# Tuning an antibody Fv against an HPr domain-containing protein

The target is an HPr domain-containing protein from Anaeromassilibacillus sp. An172.

Target sequence: MEVFKLYTRNIIIKNLDDAKSIVNIANKYKNLSIKISKDDYSIDAHSIMGVISMGVLNSEFSGAISLNVDGDVPEDFKKDIENYVVNESL

Starting heavy (HC) and light (LC) variable domains, each numbered sequentially: VH: QVQLQESGPGLVAPSQSLSITCTVSGFSRTSVGANWVRQPPGKGLEWLGMIRAGGITTYNSALKSRLSISKDNSKSQVFLKMNSLHTDDTARYYCARWDDSDNEYWGQGTTVTVSS VL: DIVLTQSPASLSASVGETVTITCRASGNVYDLLAWYQQKQGKSPQLLVYYDNRLADGVPSRFSGSGSGTQYSLKINSLQPDDFGSYYCQHFSGTFTFGGGTKLEIK

Structure prediction before any mutation:
Amino acid sequence: MEVFKLYTRNIIIKNLDDAKSIVNIANKYKNLSIKISKDDYSIDAHSIMGVISMGVLNSEFSGAISLNVDGDVPEDFKKDIENYVVNESL
Amino acid sequence: QVQLQESGPGLVAPSQSLSITCTVSGFSRTSVGANWVRQPPGKGLEWLGMIRAGGITTYNSALKSRLSISKDNSKSQVFLKMNSLHTDDTARYYCARWDDSDNEYWGQGTTVTVSS
Amino acid sequence: DIVLTQSPASLSASVGETVTITCRASGNVYDLLAWYQQKQGKSPQLLVYYDNRLADGVPSRFSGSGSGTQYSLKINSLQPDDFGSYYCQHFSGTFTFGGGTKLEIK
Repeated sequence: MEVFKLYTRNIIIKNLDDAKSIVNIANKYKNLSIKISKDDYSIDAHSIMGVISMGVLNSEFSGAISLNVDGDVPEDFKKDIENYVVNESL
Repeated sequence: QVQLQESGPGLVAPSQSLSITCTVSGFSRTSVGANWVRQPPGKGLEWLGMIRAGGITTYNSALKSRLSISKDNSKSQVFLKMNSLHTDDTARYYCARWDDSDNEYWGQGTTVTVSS
Repeated sequence: DIVLTQSPASLSASVGETVTITCRASGNVYDLLAWYQQKQGKSPQLLVYYDNRLADGVPSRFSGSGSGTQYSLKINSLQPDDFGSYYCQHFSGTFTFGGGTKLEIK
């Protein structure tokens, strides 16, 4: 019986260049199910218009968002997103 | 089948308020969002503003003082309100939305005439 | 808000010709720019967006180019169905449109 795996990191998107970079990274790994979520909604990280429409660049948008990937995640992916990850002590 | 449909008053007097509803169907059960765009007769497209799935709004700066965009997720509806109407507000009003596959959907639009 | 200036405002061309429409932004839009076709009496239809990607079902004779503040839409081998109005739109904050370009048959 397979166990569902979920790779989750908190990330921050500060500007348009960050948003484009996250979408470009996601599209490097087209076979991964990559979601970005906040509160009770989520969007596909492969979609540039989904990310832009989420409002991450609006001055009223606050804080980190959750990046979620179903299944095993290549080490290259982890390195690609590292600059966007928020290192928080919980 | 994804569909957006606008519903508005048709004819409105100057100085009154405009209310238009966009009904969104065929999308997932998640929160709704949409853009509002208008087109005066014989003229170009003008973006009015948007409400995102998370509820954050952004408005065209020139119209911001007269606009309010809101939504009701349970009814899959997005609302546009515009106050202090002028005859220059006569236009076809559209709602539009991007999905998570970078597809964009437009309603057919509803015509609003501002006239005494 | 960023202002998009399209040129020309109108253009006449024959079937089989190639045309180019331009869109100049008052500030950097970071490739977050789309092109739309609108036929008379119809809703706008997306043609090209972000980094010159074609929307689904759009023929490859449509292509976008540009970066920063300067963008173009090129239509190769015009077909009768291509006549109508064309608009650019950006997504780098607000989502404003250009003034439009009317493409007429010569």

All structures and binding effects here come from computation rather than experiment.

## Design 1: LC D31S and S92D

This pair is predicted to diminish binding sharply. LC D31 forms a salt bridge with target K20 that serine cannot keep, while LC S92D puts a charge beside hydrophobic target L16. Either could explain why the variant finds no reliable pose.

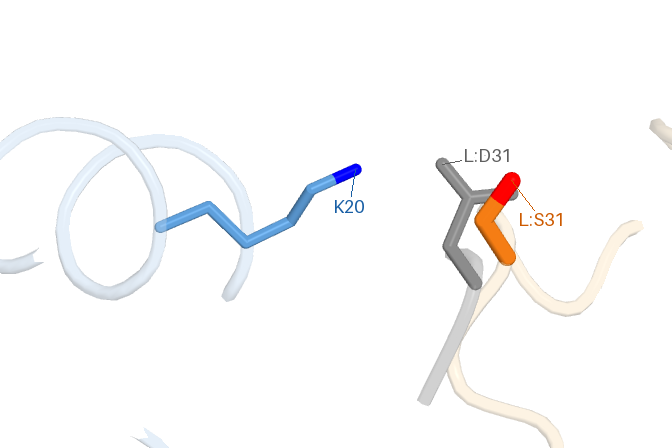
LC D31S overlaid on the baseline pose near target K20, with the old side chain gray, the new one orange and target residues blue. Throughout, dashed lines are the polar contacts of just the one model drawn; the text goes by what most predictions agree on, which may be fewer bonds.

## Design 2: HC I56L and LC L32K

The result is a much poorer predicted binder, with no convincing placement. HC I56 originally rests against target N58, E60 and F61, and LC L32 against L16, I48 and I52. Leucine is a conservative swap, so lysine in that greasy patch is the likelier culprit.

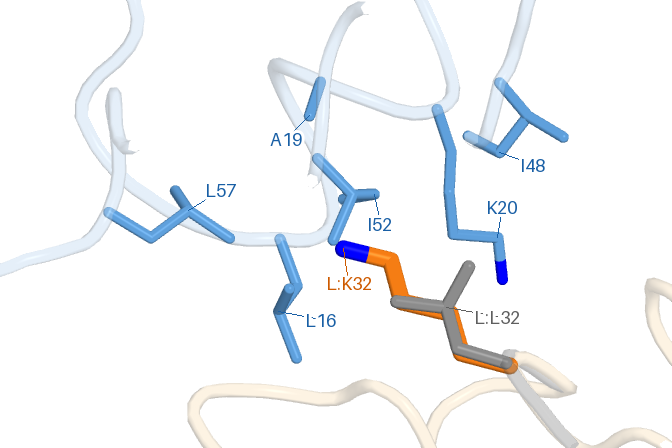
LC L32K overlaid near target L16, K20, I48 and I52.

## Design 3: HC S31T and D102W

These mutations are expected to reduce affinity greatly, leaving the pose unresolved. HC S31 only grazes target D40, but HC D102 hydrogen-bonds to target S47 and the M49 backbone. Bulky tryptophan cannot mimic that compact acceptor.

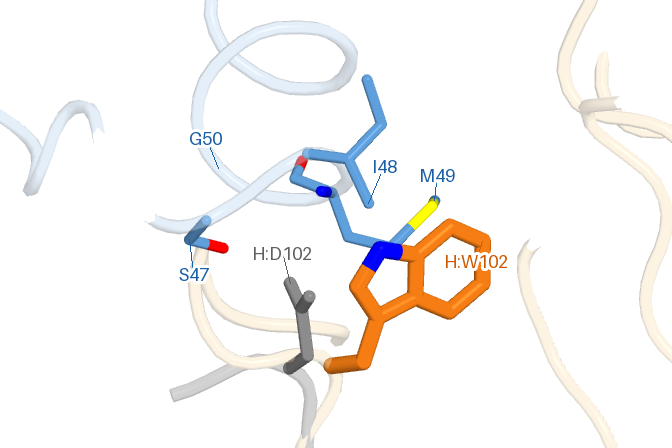
HC D102W overlaid near target S47 to G50.

## Design 4: HC T30I and S31D

This is a better predicted binder and becomes the baseline. Neither new side chain explains much: HC I30 makes no lasting contact, and HC D31 brushes target Y41 instead of D40.

The benefit may be indirect. HC R29 gains a hydrogen bond to the target S42 backbone and LC Y30 meets target D17, although HC I56 and T58 release target F61 and N58.

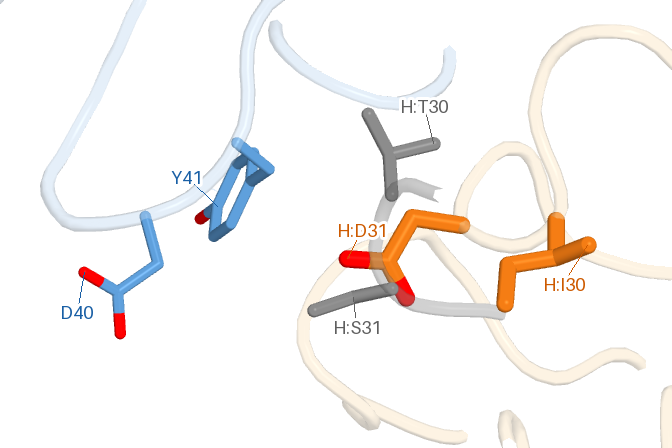
HC T30I and S31D beside target D40 and Y41.

## Design 5: HC D102M and LC Y30R

Predicted binding diminishes steeply, and no dependable pose emerges. In the baseline, HC D102 bonds to target S47 and the backbone of I48 and M49, a role methionine is ill equipped for. LC Y30R also removes a ring lying against target L16 and D17.

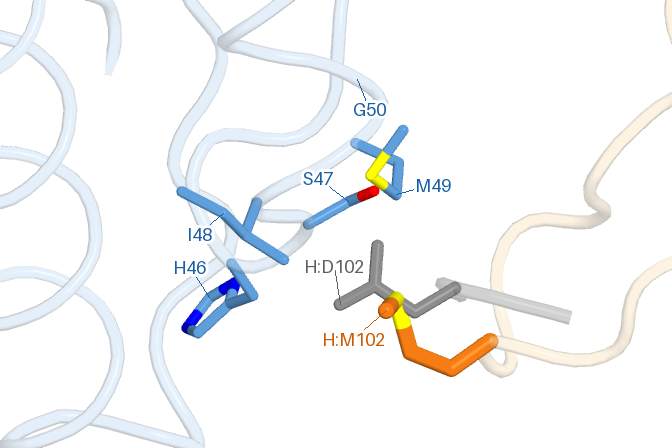
HC D102M overlaid near target H46 to G50.

## Design 6: HC I56F, LC L32P and LC F91Y

The trio makes a far poorer predicted binder with no settled pose. HC I56 has no stable contact left to lose, but LC L32 covers target L16, I48 and I52, and LC F91 touches target M49. Proline may distort its loop, while tyrosine adds a hydroxyl to a nonpolar contact.

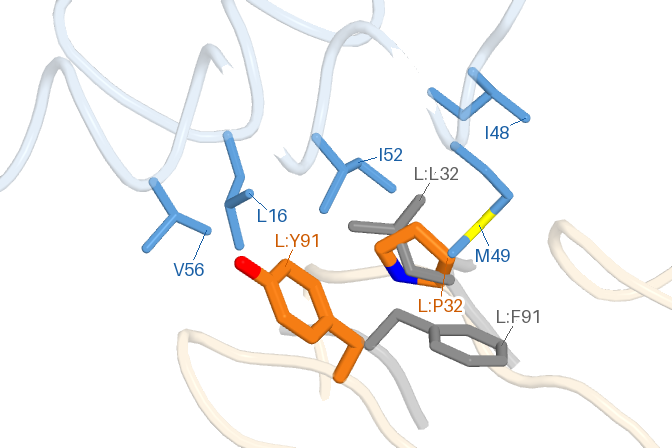
LC L32P and F91Y overlaid near target L16, I48, M49 and I52.

## Design 7: HC D100E and D102M

Expected affinity is again heavily reduced, and the pose is uncertain. Glutamate keeps the charge but lengthens HC D100, which sits against target D44. Methionine once more removes the HC D102 carboxylate from target S47 to M49, plausibly the costlier change.

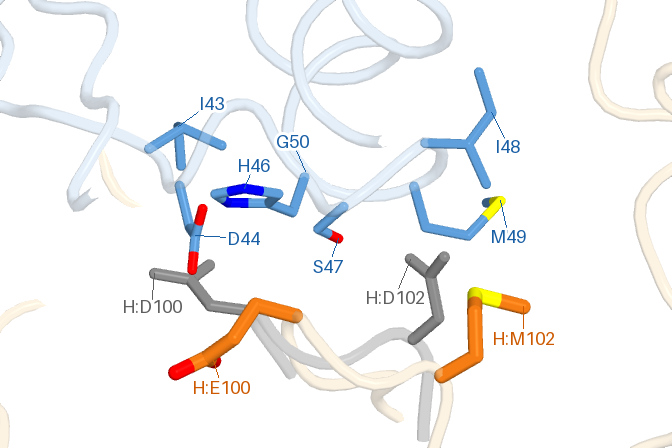
HC D100E and D102M overlaid near target D44 and S47 to M49.

## Design 8: HC D102Y, LC Y49I and LC S92N

This combination is predicted to diminish binding severely, with no trustworthy pose. It replaces the LC Y49 ring on target I48 and the LC S92 side chain near target L16. Tyrosine can form hydrogen bonds, but is probably too long to copy those of HC D102.

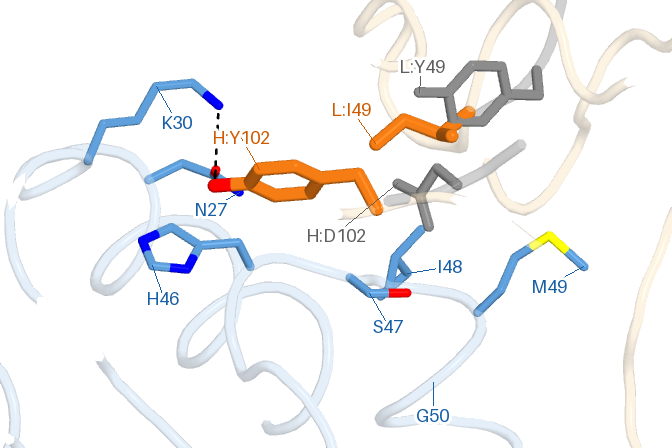
HC D102Y and LC Y49I near target S47, I48 and M49.

## Design 9: HC R29Q and LC F95W

The variant is a much poorer predicted binder. HC Q29 only skims target S42, whose backbone the arginine bonded. LC W95 loses the phenylalanine's contact with target I52, and LC F91 leaves target M49, though LC Y49 picks it up. The larger ring may fit this helix badly.

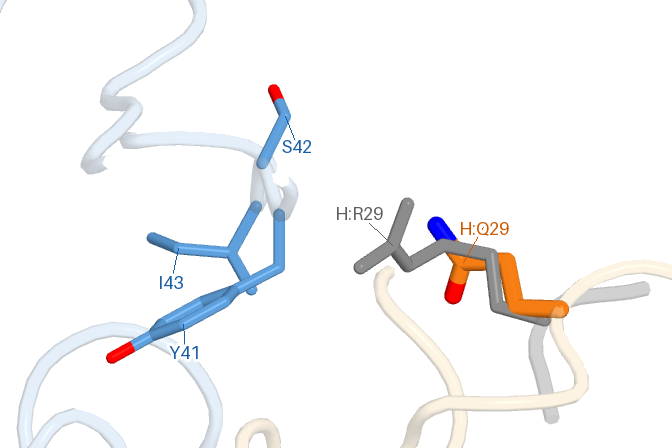
HC R29Q beside target Y41, S42 and I43.

## Design 10: HC I56S and LC F95Y

Together these are expected to enhance affinity, and both join the baseline. HC position 56 has no persistent contact before or after, and LC Y95 only brushes target I52 and S53.

Neighbors may supply the gain: LC F91 now meets target I52, and the HC D102 backbone bonds to target S47. The bond from HC R29 to target S42 disappears, so it seems dispensable.

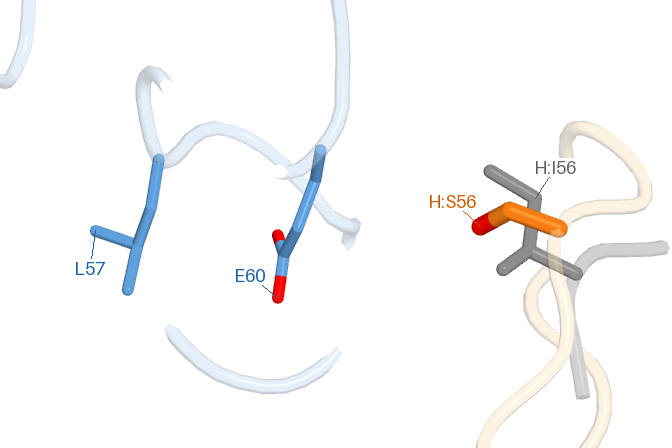
HC I56S near target L57 and E60.

## Design 11: HC G54S and LC Y30R

This pair is predicted to diminish binding. LC R30 keeps the tyrosine's contacts with target L16 and K20 and forms a salt bridge with D17, while HC S54 grazes target M54 as well as Y41.

However, HC D100 loosens from target D44, and the contacts gained in design 10 vanish. Those losses may outweigh the new charge pair.

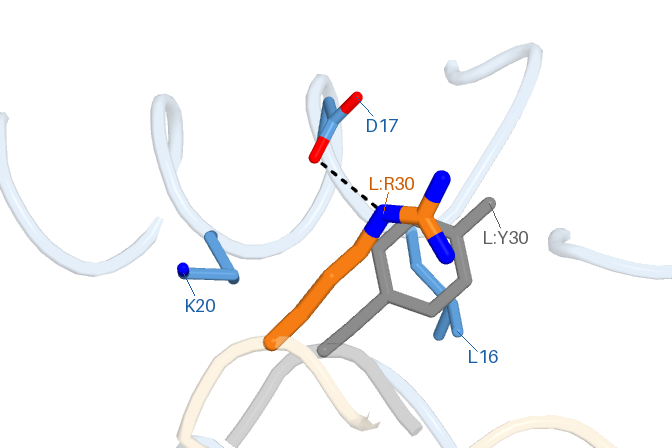
LC Y30R beside target L16, D17 and K20.

## Design 12: HC G33A, A53V and G54R

Here the predicted binder is far poorer. HC R54 reaches target K38 and forms a salt bridge with D39, which glycine could not do. But HC V53 holds target Y41 more loosely than alanine did, and HC A33 makes no lasting contact. HC D100 also loses its packing and backbone bond at target D44, a possible source of the drop.

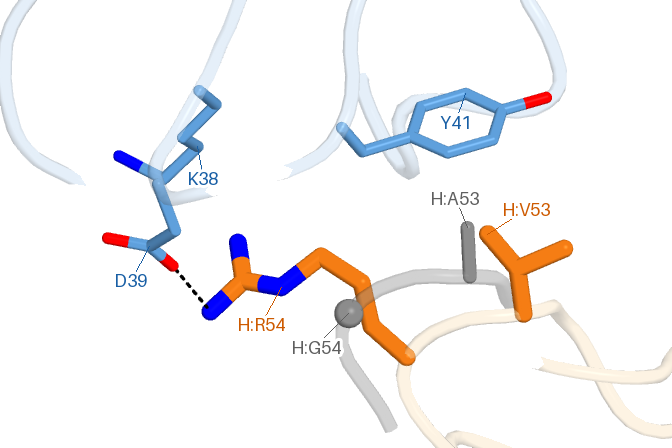
HC A53V and G54R beside target K38, D39 and Y41.

## Design 13: HC R52G and LC S92F

Expected affinity is strongly reduced. HC G52 gives up the arginine's contact with target G55 and only skims S53. LC F92 settles against target L16, but nearby, LC Y30, D31 and L32 lose target D17, the K20 salt bridge and I48, respectively. The new ring may crowd that loop, and fresh HC bonds to target N58 do not compensate.

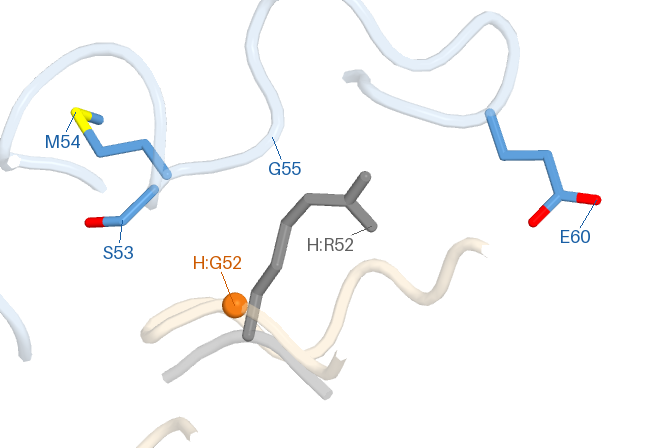
HC R52G near target S53, M54 and G55.

## Design 14: LC Y49F and Y95F

Removing both hydroxyls gives a poorer predicted binder. LC F49 sits closer to target I48 and M49, and LC F95 shifts from the edge of I52 and S53 onto M49. Meanwhile HC D100 leaves target I43, and the contacts gained in design 10 go again. Tighter local packing may come at the neighbors' expense.

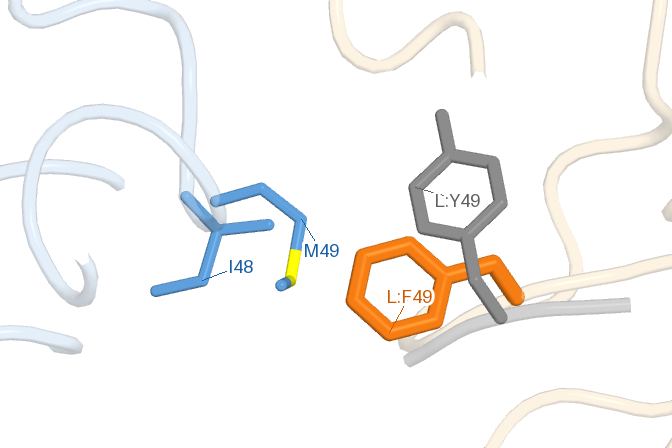
LC Y49F beside target I48 and M49.

## Design 15: HC A34D, A53V and G54R

This set is predicted to boost binding and becomes the baseline. HC R54 forms a salt bridge with target D39 and leans on L57, while HC V53 preserves the contact with target Y41. HC I30 and the D31 backbone also engage Y41, and HC V32 meets target M49, although LC L32 and F91 release I52.

Design 12 differs only in carrying HC G33A instead of A34D, so that choice separates the outcomes. HC D34 has no stable target contact and may act by reshaping its loop.

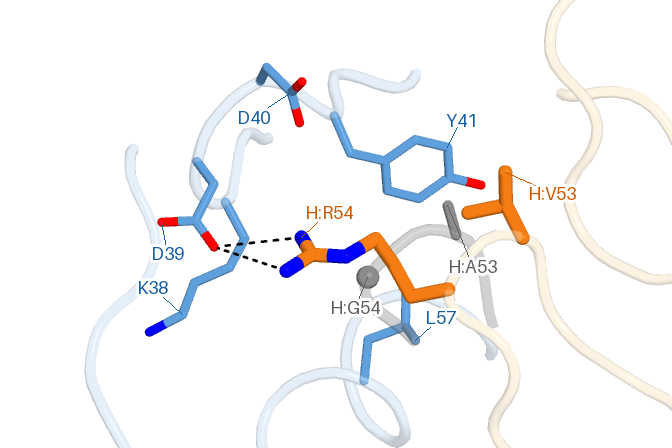
HC A53V and G54R beside target D39, Y41 and L57.

## Design 16: HC I30T, D31G and G33A

Predicted binding is essentially unchanged, so the baseline stays. HC positions 30 and 31 let go of target Y41, but HC A33 brushes target S53, and HC V32, V53 and R54 gain target S53, M54 and K38, respectively. The trades appear to cancel, and G33A is evidently tolerable in this setting.

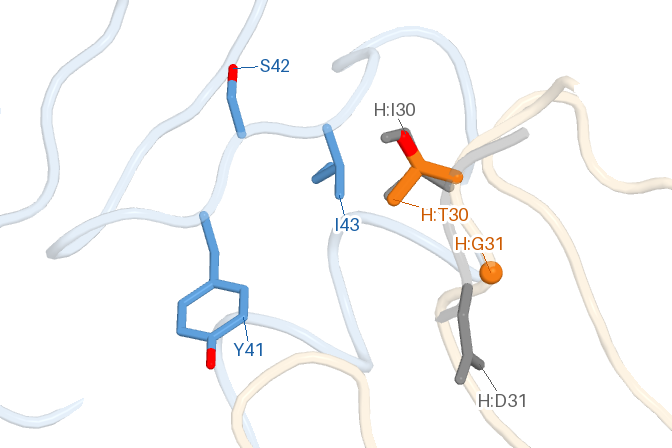
HC I30T and D31G near target Y41, S42 and I43.

## Design 17: HC V32M and W98V

These mutations are expected to reduce affinity substantially. HC M32 trades target M49 for I43 and M54, while HC V98 still touches M49 with a much smaller side chain. HC I30 and D31 lose target Y41, and HC D100 loses its bond to the D44 backbone. Shifting bulk between the loops may unseat them from this strand.

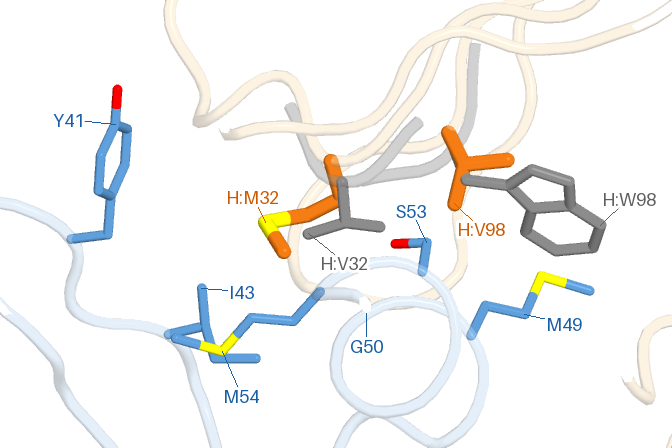
HC V32M and W98V near target I43, M49 and M54.

## Design 18: HC D102R and LC Y30P

This is a far poorer predicted binder, lacking a credible pose. Arginine reverses the charge of HC D102 and cannot accept its hydrogen bonds around target S47 to M49. Proline strips away the LC Y30 ring from target L16 and D17.

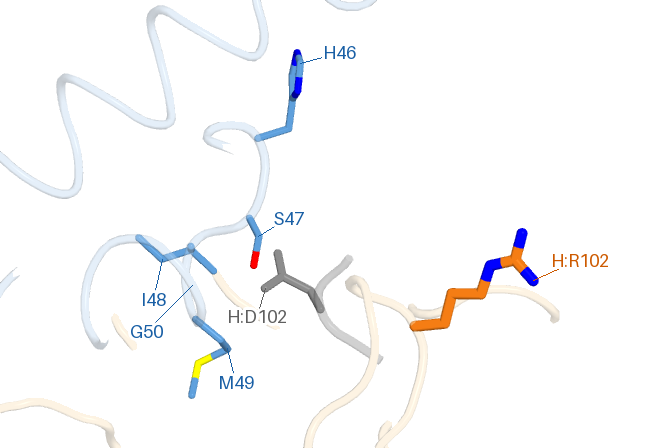
HC D102R overlaid near target H46 to G50.

## What this target wants

Design 15 is the best overall, a far better predicted binder than the start, with a confidently modelled interface. It carries HC T30I, S31D, A34D, A53V, G54R and I56S, plus LC F95Y.

Final sequence: VH: QVQLQESGPGLVAPSQSLSITCTVSGFSRIDVGDNWVRQPPGKGLEWLGMIRVRGSTTYNSALKSRLSISKDNSKSQVFLKMNSLHTDDTARYYCARWDDSDNEYWGQGTTVTVSS VL: DIVLTQSPASLSASVGETVTITCRASGNVYDLLAWYQQKQGKSPQLLVYYDNRLADGVPSRFSGSGSGTQYSLKINSLQPDDFGSYYCQHFSGTYTFGGGTKLEIK

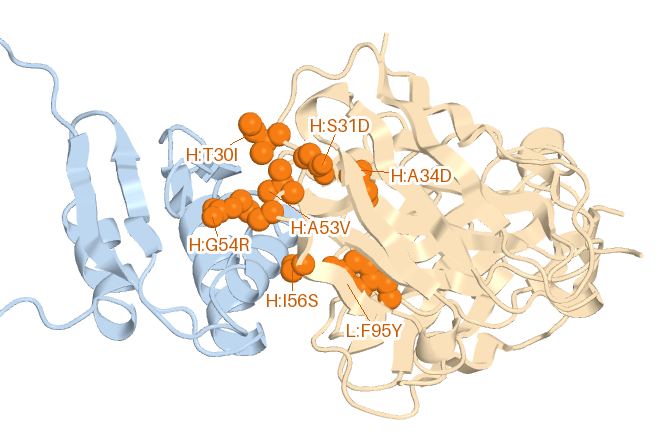
The final complex, with the target pale blue, the binder pale orange and mutated side chains as orange spheres.

The predictions favor a small acidic residue at HC 102, where target S47 leads into a helix. Every design replacing it loses its pose, though each also carries other mutations.

They also favor nonpolar and aromatic cover: HC V32, HC W98, LC F91 and LC Y95 around target M49, and LC Y30, L32, Y49 and Y50 across target L16 and I48. Along the target strand, HC I30 and V53 suit Y41, and HC D100 holds the D44 backbone. At the edges, opposite charges pair LC D31 with target K20 and HC R54 with target D39.

The predictions argue against lysine or proline at LC 32, extra bulk at LC 92 or 95, and shrinking HC R52 or W98, although none was tested alone. A new salt bridge or closer packing is not enough if established contacts are lost along the way.